# Side-chain changes in a nanobody against a Mycobacteriales receiver domain protein

The target is a cyclic-phosphate processing receiver domain-containing protein from Mycobacteriales.

Target sequence: MKLFVDDERPAPPGWTLVKTAAAALAVMNGIRLSGTVLDTLSLDHDLGTSIATYEDETTRPIMMWMCEHDWWPHQLYVHTANPWGQDWLVGMARRYAPAGTLRGYGSNFWGTCTVDDIERHSA

Starting nanobody, numbered sequentially along the chain: QVQLVETGGGLVQTGGSLRLSCKASGRSISNYIMGWFRQAPGKERDFVAKIKPSDGSTTYADSVKGRFTISRDNASNMVYLLMNNLKPEDTAVYYCAALRIYLSGDYPLFYEEYWGQGTQVTVSS

Here is the predicted structure of the unmutated complex.
């Protein structure tokens, strides 16, 4: 499975789109409990404002969950135009993910990359 | 524990300039990424600028490149945002922020992040 977490942009062809951290964690925990591996994960940072809390939602809970369970996709990308959020996500991945897990980051994977670019990095 | 307080906001005409200041207290900012954000009414909080602690490298939102300058003074524990050629679209509450991600597992926290309470900037036509 190739999982794309973004509240605004469509996922590339062949990817599964989720728009919230809660939805992403439900999928990822299902994969973990089944004993299989998530092939590729790509994270935006900002996921809009929660109706329930009036708080801005982010993908940070997904990163924290991966750190806490020491459970990582085979390939991790960060696709955000938010340079502050990018520093946070990339910094946490560099600190805690196994070597080689983080494959790419930057705005090029967030709306500026071609489908071929994403699939080449994902493969 | 870092407390951040923004000052220097106010009313200015289109084409004018303002300099925002962010005073940090509690700890030295020398190891923190420092940044500025803004939030207009009814909009999400948007990134404006950041400055790294290590080499002082800066990053700006495309909408402010060439007009805004972030700087830091670690000795005075201050961060600044110089805003030139202001436009009505720059009207917002401006927030100072600090971020540090620890490279060692010896710390009780994975990261630290602090936000100021904001200062209003209003650009009139």
């Amino acid at each position: 499975m190739k999982l794309f977490v973004d509240d605004e942009r469509p996922a590339p062809p062949g990817w599964t789109l989720v728009k919230t951290a809660a939805a992403a964690l439900a999928v990822m925990n299902g994969i973990r409990l089944s004993g299989t591996v998530l092939d590729t994960l790509s994270l935006d940072h900002d996921l809009g404002t929660s109706i329930a809390t009036y708080e801005d939602e982010t993908t940070r809970p997904i990163m924290m969950w991966m750190c806490e369970h020491d459970w990582w996709p085979h390939q991790l990308y960060v696709h955000t135009a938010n340079p502050w959020g990018q520093d946070w996500l990339v910094g946490m991945a560099r600190r805690y993910a196994p070597a080689g897990t983080l494959r790419g980051y930057g705005s090029n994977f967030w709306g500026t990359c071609t489908v071929d670019d994403i699939e080449r990095h994902s493969a | 524990q870092v407390q951040l307080v923004e000052t220097g906001g106010g009313l200015v005409q289109t084409g004018g300039s303002l300099r925002l200041s962010c005073k940090a207290s509690g700890r030295s900012i020398s190891n923190y990424i420092m940044g500025w954000f803004r939030q207009a009414p009814g909009k999400e909080r948007d990134f404006v600028a950041k400055i790294k602690p290590s080499d002082g490298s800066t990053t700006y939102a495309d909408s402010v490149k060439g007009r805004f300058t972030i700087s830091r003074d670690n000795a005075s524990n201050m961060v600044y945002l110089l805003m030139n050629n202001l436009k009505p679209e720059d009207t917002a509450v401006y927030y100072c922020a600090a971020l540090r991600i620890y490279l060692s597992g010896d710390y009780p926290l994975f990261y630290e992040e602090y936000w100021g309470q904001g200062t209003q900037v209003t650009v009139s036509s």

All structures here are modelled, and every verdict on binding comes from computation rather than measurement.

## Round 1: Ile33→Val, Leu103→Thr, Phe110→Tyr, Tyr111→His

The binder's CDR1 residue Ile33 rests against target Trp84 and Asp87. In CDR3, Leu103 makes a backbone hydrogen bond to target Arg95, Phe110 contacts target Met64, Met92 and Tyr96, and Tyr111 meets target Trp88.

Computed binding drops sharply, so the starting design remains the running best. The variant cannot be placed reliably. Smaller or more polar side chains may cover this largely hydrophobic surface poorly, though no single change can be blamed.

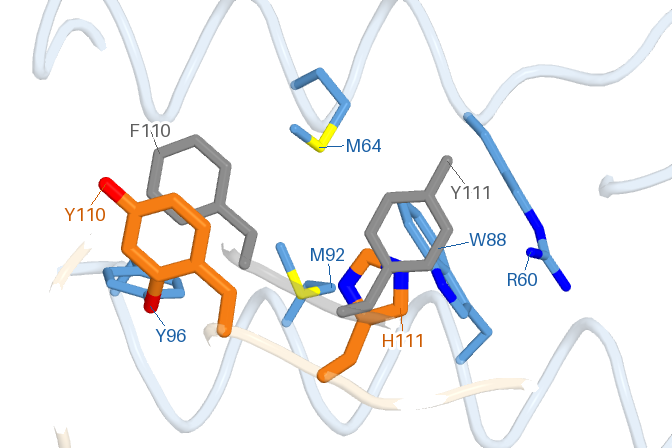
Phe110→Tyr and Tyr111→His near target Met64, Trp88, Met92 and Tyr96, with old side chains gray, new ones orange and target residues blue. Dashes in these pictures mark polar contacts in a single prediction; the text follows the consensus of the predictions, so the two can differ.

## Round 2: Gly105→Ser, Tyr111→Phe

In CDR3, Gly105 grazes target Arg95, and Tyr111 leans on target Trp88.

Computed binding is about level, and neither change is kept. Ser105 and Phe111 repeat the old contacts, suggesting that the tyrosine hydroxyl is dispensable.

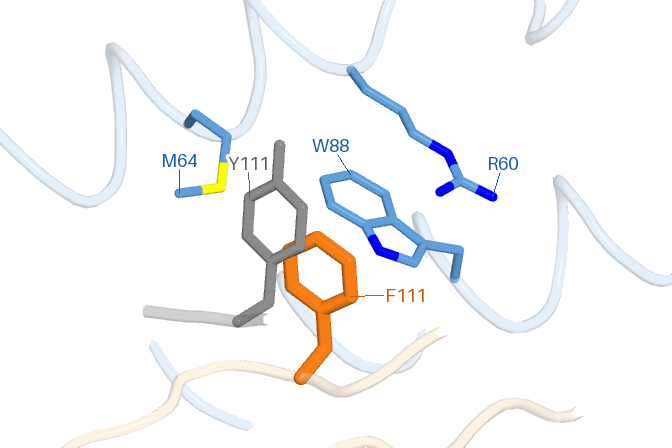
Tyr111→Phe beside target Arg60, Met64 and Trp88.

## Round 3: Lys50→Asn, Tyr102→Pro

Lys50 in CDR2 lies along target Pro83, Trp84 and Asp87, hydrogen-bonding to the Pro83 backbone and forming a salt bridge with Asp87. The backbone of CDR3's Tyr102 bonds to target Arg95.

The pair brings a predicted gain and becomes the running best. Asn50 touches Trp84 and hydrogen-bonds to Asp87, while binder Lys52 takes over the salt bridge. Pro102 keeps the backbone bond. Binder Glu44 and Leu99 reach target Asp56 and Asp87 respectively, although binder Phe110 loses its packing. Proline may help by stiffening the loop, but its effect is not isolated.

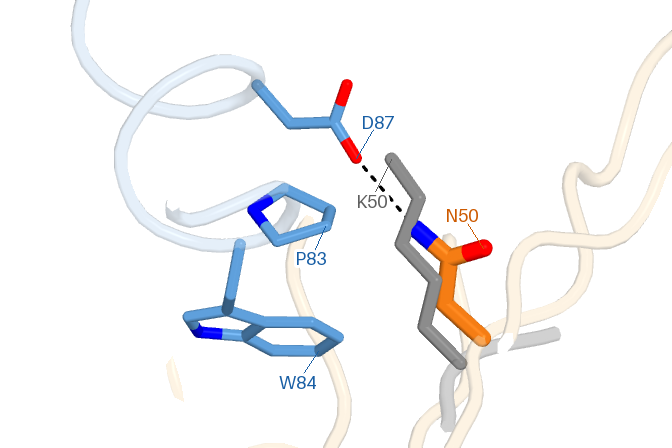
Lys50→Asn with target Pro83, Trp84 and Asp87.

## Round 4: Ile33→Asn, Leu103→Ile, Phe110→Tyr, Tyr111→Lys

Ile33 still contacts target Trp84 and Asp87, while the Leu103 and Phe110 backbones bond to target Arg95 and Tyr96 respectively. Tyr111 now nestles among target Met64, Trp88 and Met92.

This is a large predicted loss, with no dependable model of the complex. Putting an amide and a charge against hydrophobic residues is a plausible cause, since both are costly to remove from water.

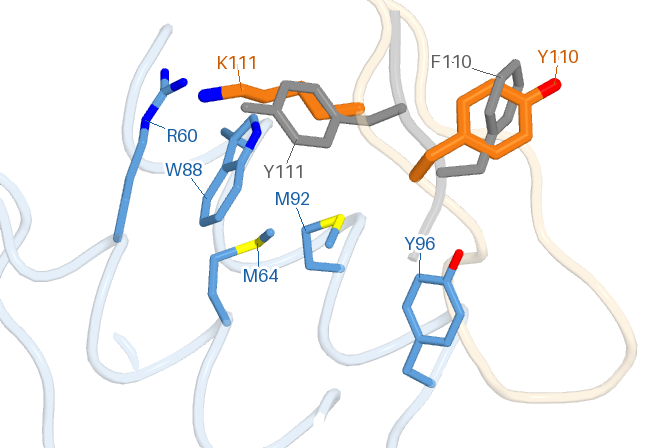
Tyr111→Lys and Phe110→Tyr, overlaid on the earlier pose near target Met64, Trp88, Met92 and Tyr96.

## Round 5: Ile33→Leu, Gly35→Arg

Both positions are in CDR1, where Ile33 sits against target Trp84 and Asp87 and Gly35 just reaches Trp84.

Computed binding goes far down, and the binder's placement becomes uncertain. Arginine probably needs more room than glycine leaves beside Trp84, though leucine's different branching could also matter.

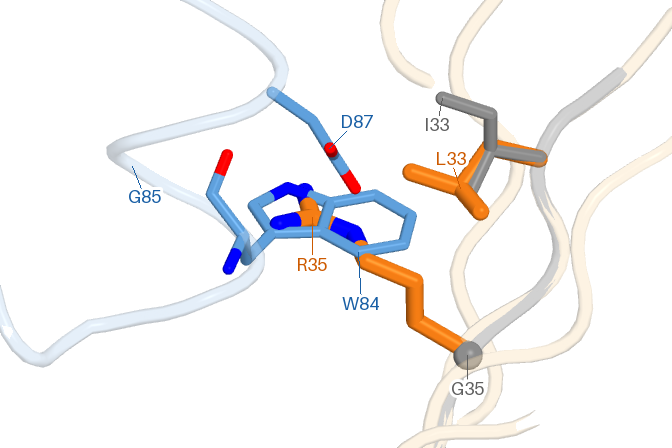
Ile33→Leu and Gly35→Arg, overlaid on the earlier pose beside target Trp84, Gly85 and Asp87.

## Round 6: Leu99→Ile, Leu109→Thr

Within CDR3, Leu99 contacts target Trp84, Asp87 and Trp88, and Leu109 covers target Met64, Cys67 and Glu68.

A large predicted loss follows, leaving no trustworthy contacts to inspect. Both replacements branch next to the backbone, which may distort the loop's fit, and threonine also offers less hydrophobic surface.

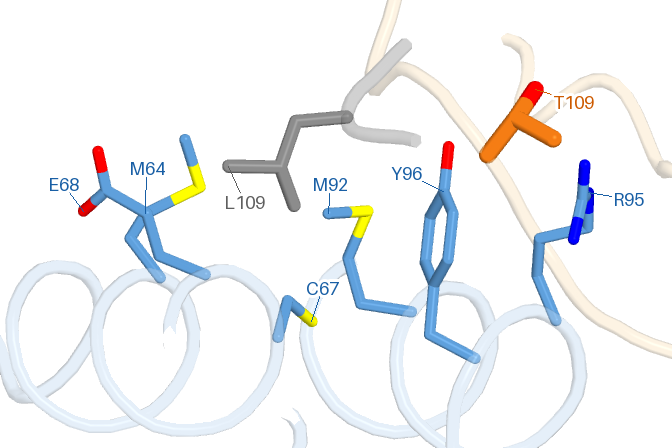
Leu109→Thr, superimposed on the earlier pose near target Met64, Cys67 and Glu68.

## Round 7: Asn50→Lys, Gly105→Thr, Tyr107→Met, Tyr111→Phe

Asn50 touches target Trp84 and bonds to Asp87. In CDR3, Gly105 has a backbone bond to target Arg95, Tyr107 skims target Arg95 and Tyr96, and Tyr111 contacts target Met64, Trp88 and Met92.

Computed binding goes up, and all four changes enter the running best. Lys50 recovers its original contacts, including the Asp87 salt bridge, which binder Lys52 gives up. Thr105 retains the Arg95 bond, binder Pro102 loses its own, and Phe111 keeps the tyrosine's partners. The backbones of binder Met107 and Leu109 now bond to Tyr96, so a better-seated loop may explain the gain, although the credit cannot be divided.

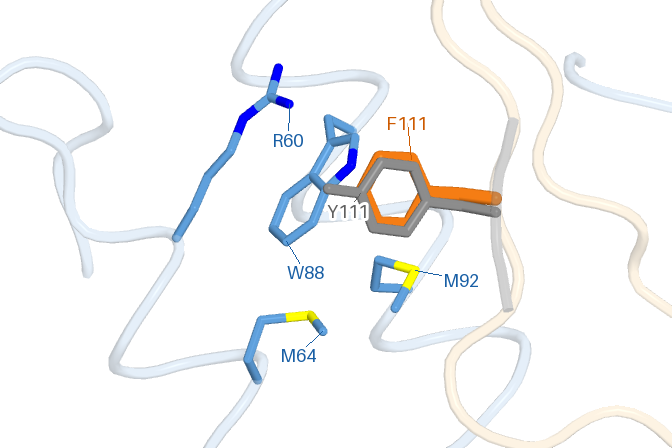
Tyr111→Phe among target Arg60, Met64, Trp88 and Met92.

## Round 8: Pro102→Tyr, Thr105→Ser, Met107→Gly, Glu113→Asp

Pro102 brushes target Arg95, while Thr105 and Met107 make backbone bonds to target Arg95 and Tyr96 respectively. Glu113, late in CDR3, forms a salt bridge with target Arg60 and a hydrogen bond to Trp84.

The predicted loss is large, and no clear binding arrangement emerges. Aspartate keeps the charge but may be too short to reach both partners. Removing proline and adding glycine could also loosen the loop.

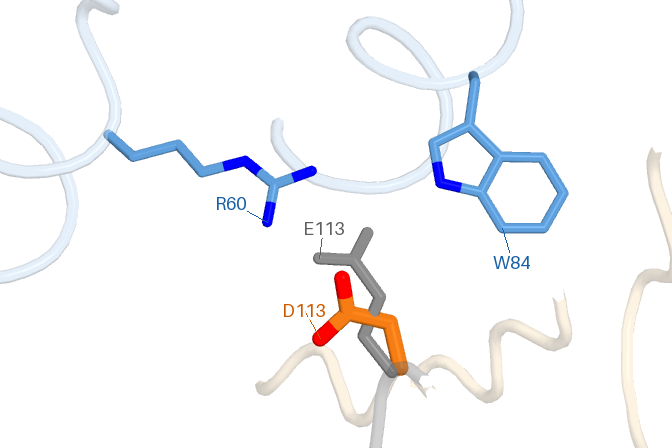
Glu113→Asp, placed on the earlier pose beside target Arg60 and Trp84.

## Round 9: Ala97→Val, Phe110→Val

Ala97, at the base of CDR3, touches target Trp84. Phe110 bonds through its backbone to target Tyr96.

Computed binding goes down, so the running best stands. Both contacts survive, and other CDR3 residues even add contacts with target Arg95 and Tyr96. The contacts do not explain this loss.

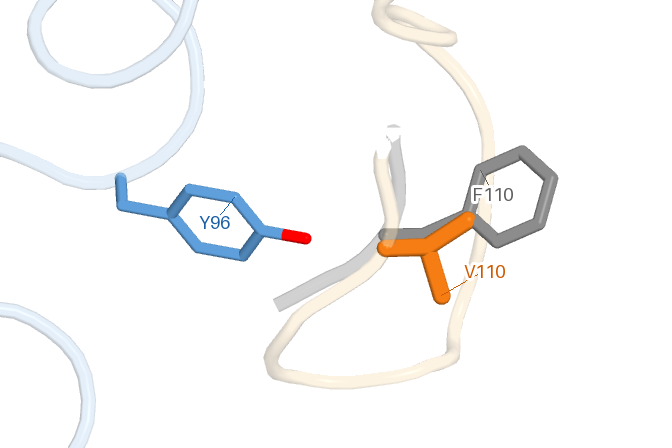
Phe110→Val next to target Tyr96.

## Round 10: Gly35→Trp, Pro53→Leu

Gly35 lies at the edge of target Trp84, whereas Pro53 in CDR2 has no consistent partner on the target.

The result is a large predicted loss without a reliable docking position. As with arginine earlier, bulk at binder position 35 probably crowds Trp84, though losing the proline might also alter CDR2.

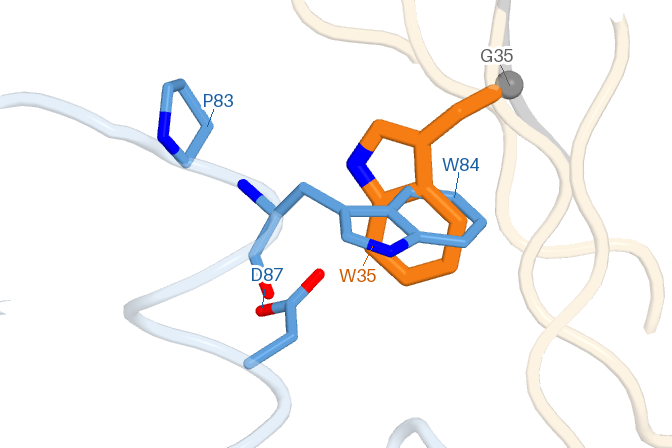
Gly35→Trp, overlaid on the earlier pose near target Pro83, Trp84 and Asp87.

## Round 11: Gly35→Val, Thr59→Pro, Arg100→His, Phe110→Arg

Gly35 grazes target Trp84, CDR2's Thr59 rests on target Pro83, and Phe110 has its backbone bond to target Tyr96. Arg100 in CDR3 makes no lasting target contact.

Computed binding falls steeply. The binder adopts a different pose, with Val35 against target Thr112, Arg110 against target Tyr105, and neither Pro59 nor His100 steadily engaged. The shift suggests that the original fit around Pro83 and Trp84 is disrupted.

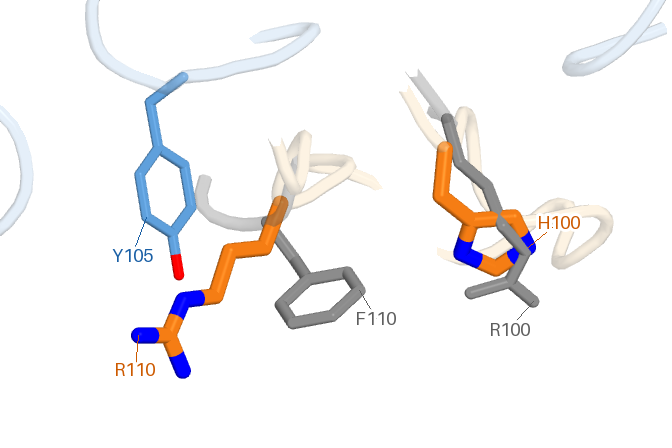
Phe110→Arg and Arg100→His with target Tyr105, the old binder superimposed on the new pose.

## Round 12: Asn31→Ala, Leu109→Phe

Asn31 in CDR1 has no regular target contact. Leu109 covers target Met64, Cys67 and Glu68 and makes a backbone bond to Tyr96.

Computed binding is essentially unchanged, and the running best stays. Phe109 extends the packing to target Met92 and Tyr96 but lacks the backbone bond, so the two effects may cancel.

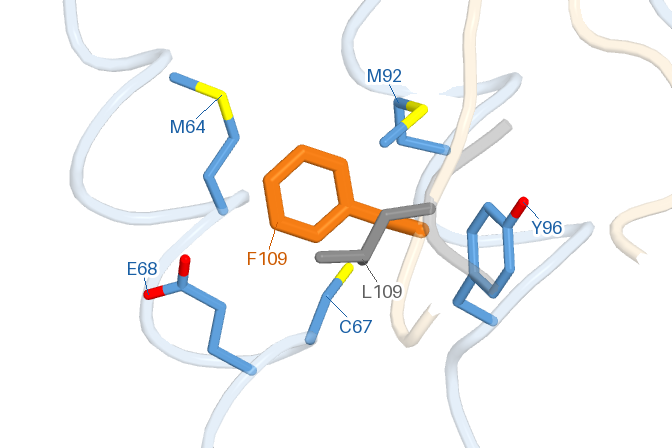
Leu109→Phe among target Met64, Cys67, Glu68, Met92 and Tyr96.

## Round 13: Arg100→Glu, Glu113→Tyr

Arg100 has no stable target partner, while Glu113 links target Arg60 and Trp84.

Together the changes cause a large predicted loss, and the modelled complex is too uncertain to read. Tyrosine cannot replace the salt bridge, which is a likely reason, but reversing the charge at binder position 100 could disturb CDR3 as well.

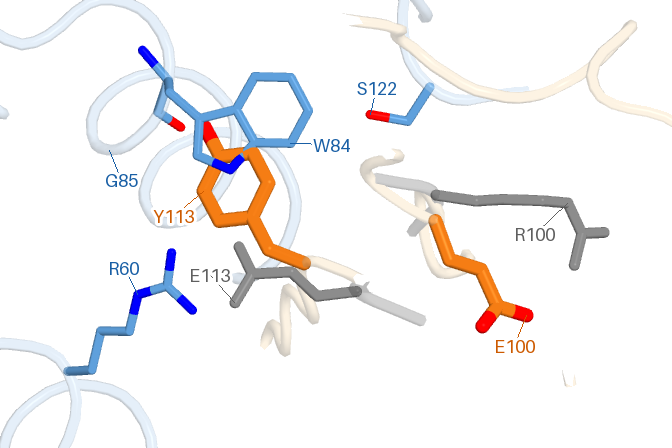
Glu113→Tyr and Arg100→Glu, overlaid on the earlier pose with target Arg60, Trp84, Gly85 and Ser122.

## Round 14: Pro102→Leu, Leu109→Val

Pro102 lightly contacts target Arg95. Leu109 spans target Met64, Cys67 and Glu68 and bonds to Tyr96.

This pair gives a predicted loss. Leu102 gains backbone bonds to Arg95 and Tyr96, but Val109 only brushes Tyr96, and binder Phe110 picks up Met64 and Cys67. Among other shifts, binder Ile101 loses target Trp88 and Thr105 loses its Arg95 bond. Valine may be too short for this patch, or the loop may settle differently without proline.

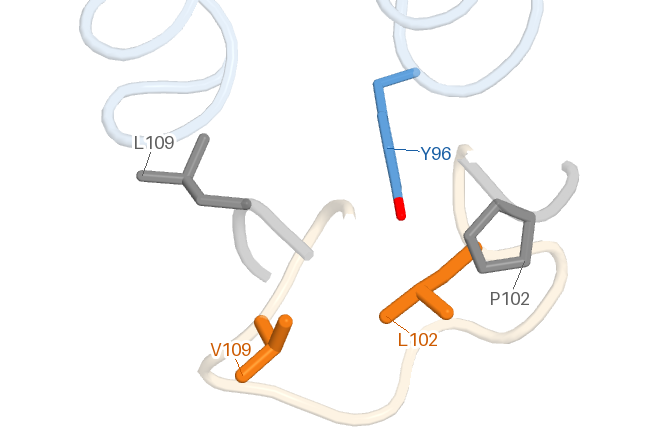
Leu109→Val and Pro102→Leu near target Tyr96, the old binder superimposed on the new pose.

## Round 15: Ser54→Thr, Leu103→Tyr, Leu109→Met, Phe110→Leu

Ser54 in CDR2 has no persistent target contact, and Leu103 lies along target Arg94 and Arg95. Leu109 covers target Met64, Cys67 and Glu68 and, like Phe110, has a backbone bond to target Tyr96.

Computed binding goes down heavily. Thr54 remains unengaged, Met109 holds only Tyr96, and Tyr103 and Leu110 scarcely reach target Gly91 and Tyr96 respectively. Binder Ile101 trades target Trp88 and Met92 for Asp87, pointing to poorer hydrophobic packing as a likely cause.

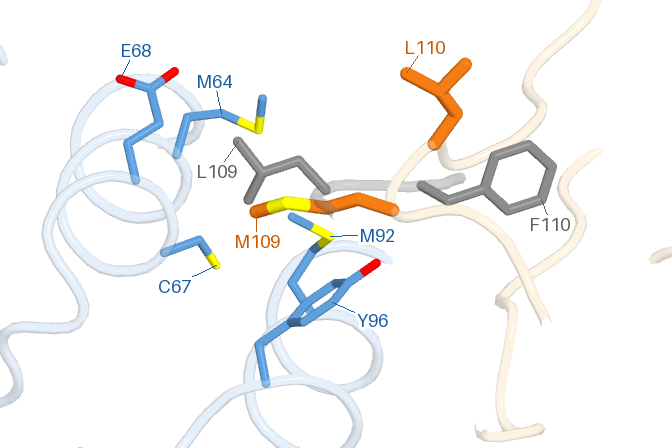
Leu109→Met and Phe110→Leu near target Met64, Cys67, Glu68, Met92 and Tyr96.

## Round 16: Ala98→Leu, Pro102→Leu, Leu103→Asn, Pro108→Val

In CDR3, Ala98, Pro102 and Pro108 make glancing contact with target Trp84, Arg95 and Tyr96 respectively. Leu103 rests against target Arg94 and Arg95.

The variant shows a large predicted loss and cannot be positioned with confidence. Removing two prolines may relax the loop, while leucine could crowd Trp84 and asparagine may suit the arginines' hydrocarbon stems poorly.

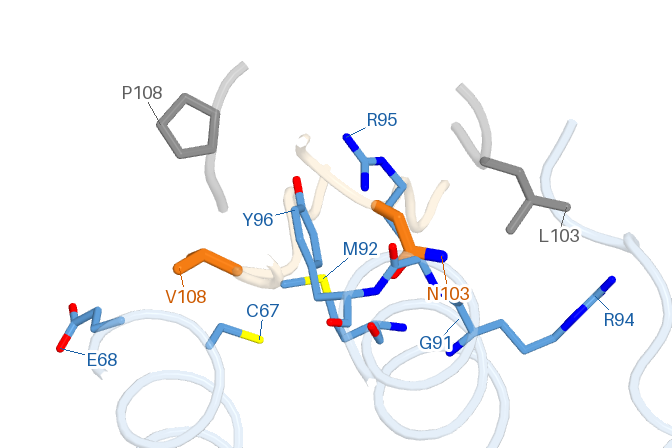
Pro108→Val and Leu103→Asn, placed on the earlier pose near target Arg94, Arg95 and Tyr96.

## Round 17: Leu99→Trp, Pro102→Ala, Pro108→Leu, Leu109→Tyr

Leu99 fits among target Trp84, Asp87 and Trp88, and the two prolines skim target Arg95 and Tyr96. Leu109 contacts target Met64, Cys67, Glu68 and Tyr96.

Computed binding ends up far lower, with no credible pose. Since phenylalanine is tolerated at binder position 109, an oversized Trp99 or the missing prolines seem likelier causes than the ring of Tyr109.

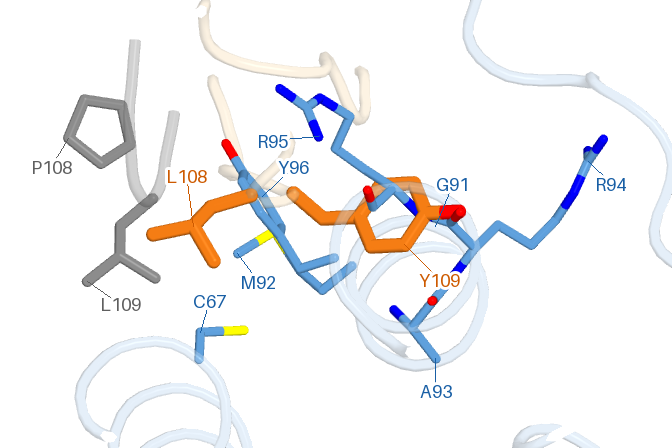
Leu109→Tyr and Pro108→Leu, overlaid on the earlier pose near target Cys67, Met92, Arg95 and Tyr96.

## Round 18: Ile101→Tyr, Leu103→Arg

Ile101 in CDR3 sits against target Trp88, Gly91 and Met92, and Leu103 against target Arg94 and Arg95.

The outcome is a large predicted loss. Tyr101 retains only Gly91, and Arg103 has a backbone bond to Arg95 in place of the packing. Binder Thr105 and Met107 lose their backbone bonds to the target, though Pro102 regains one. The ring may fit isoleucine's niche badly, and the added positive charge could be repelled by the target's arginines.

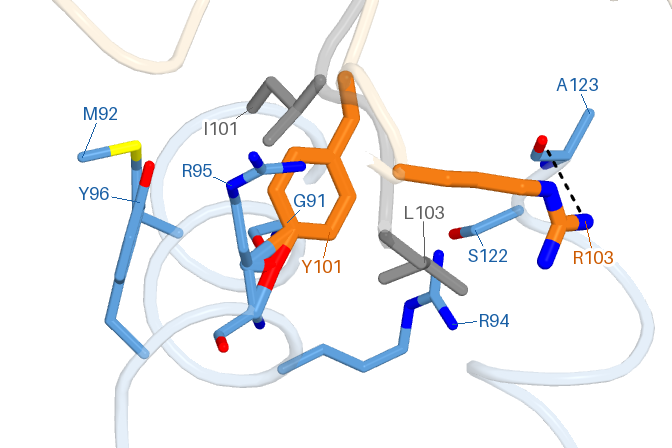
Ile101→Tyr and Leu103→Arg near target Gly91, Met92, Arg94 and Arg95.

## The overall best design and what the predictions favor

The best design comes from round 7 and shows a large predicted gain over the start. It carries Tyr102→Pro, Gly105→Thr, Tyr107→Met and Tyr111→Phe, with Lys50 restored, and its interface is modelled with confidence.

Final sequence: QVQLVETGGGLVQTGGSLRLSCKASGRSISNYIMGWFRQAPGKERDFVAKIKPSDGSTTYADSVKGRFTISRDNASNMVYLLMNNLKPEDTAVYYCAALRIPLSTDMPLFFEEYWGQGTQVTVSS

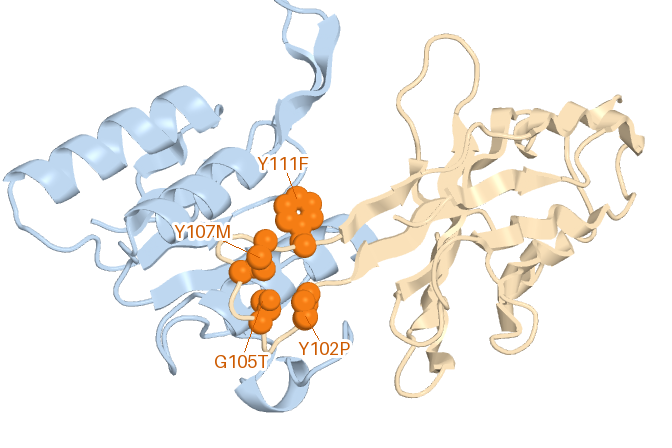
The whole final complex, with the target pale blue, the binder pale orange and side chains that differ from the start as orange spheres.

The predictions favor a close hydrophobic fit around target Trp84 and Trp88, supplied by binder Ile33, Phe37, Ala97, Leu99, Ile101 and a phenylalanine or tyrosine at 111. Binder Phe47 and Thr59 cover target Pro83, and leucine or phenylalanine at binder position 109 suits the target's Met64 and Cys67 patch.

They also favor polar partners around that core: binder Glu113 for target Arg60 and Trp84, and a binder lysine at 50 or 52 for target Asp87. Along target Arg94, Arg95 and Tyr96, the preferred CDR3 offers Leu103 for packing and several backbone hydrogen bonds, perhaps steadied by Pro102 and Pro108.

Changes to avoid in the binder appear to be larger residues at Gly35, big rings at 99 or 101, short branched side chains at 109, polar replacements in the hydrophobic core, and loss of Glu113, Leu103 or the CDR3 prolines. Each of these is tested only alongside other changes, so the warnings are firmest where the predicted loss recurs, as it does at Gly35, Leu103 and Glu113.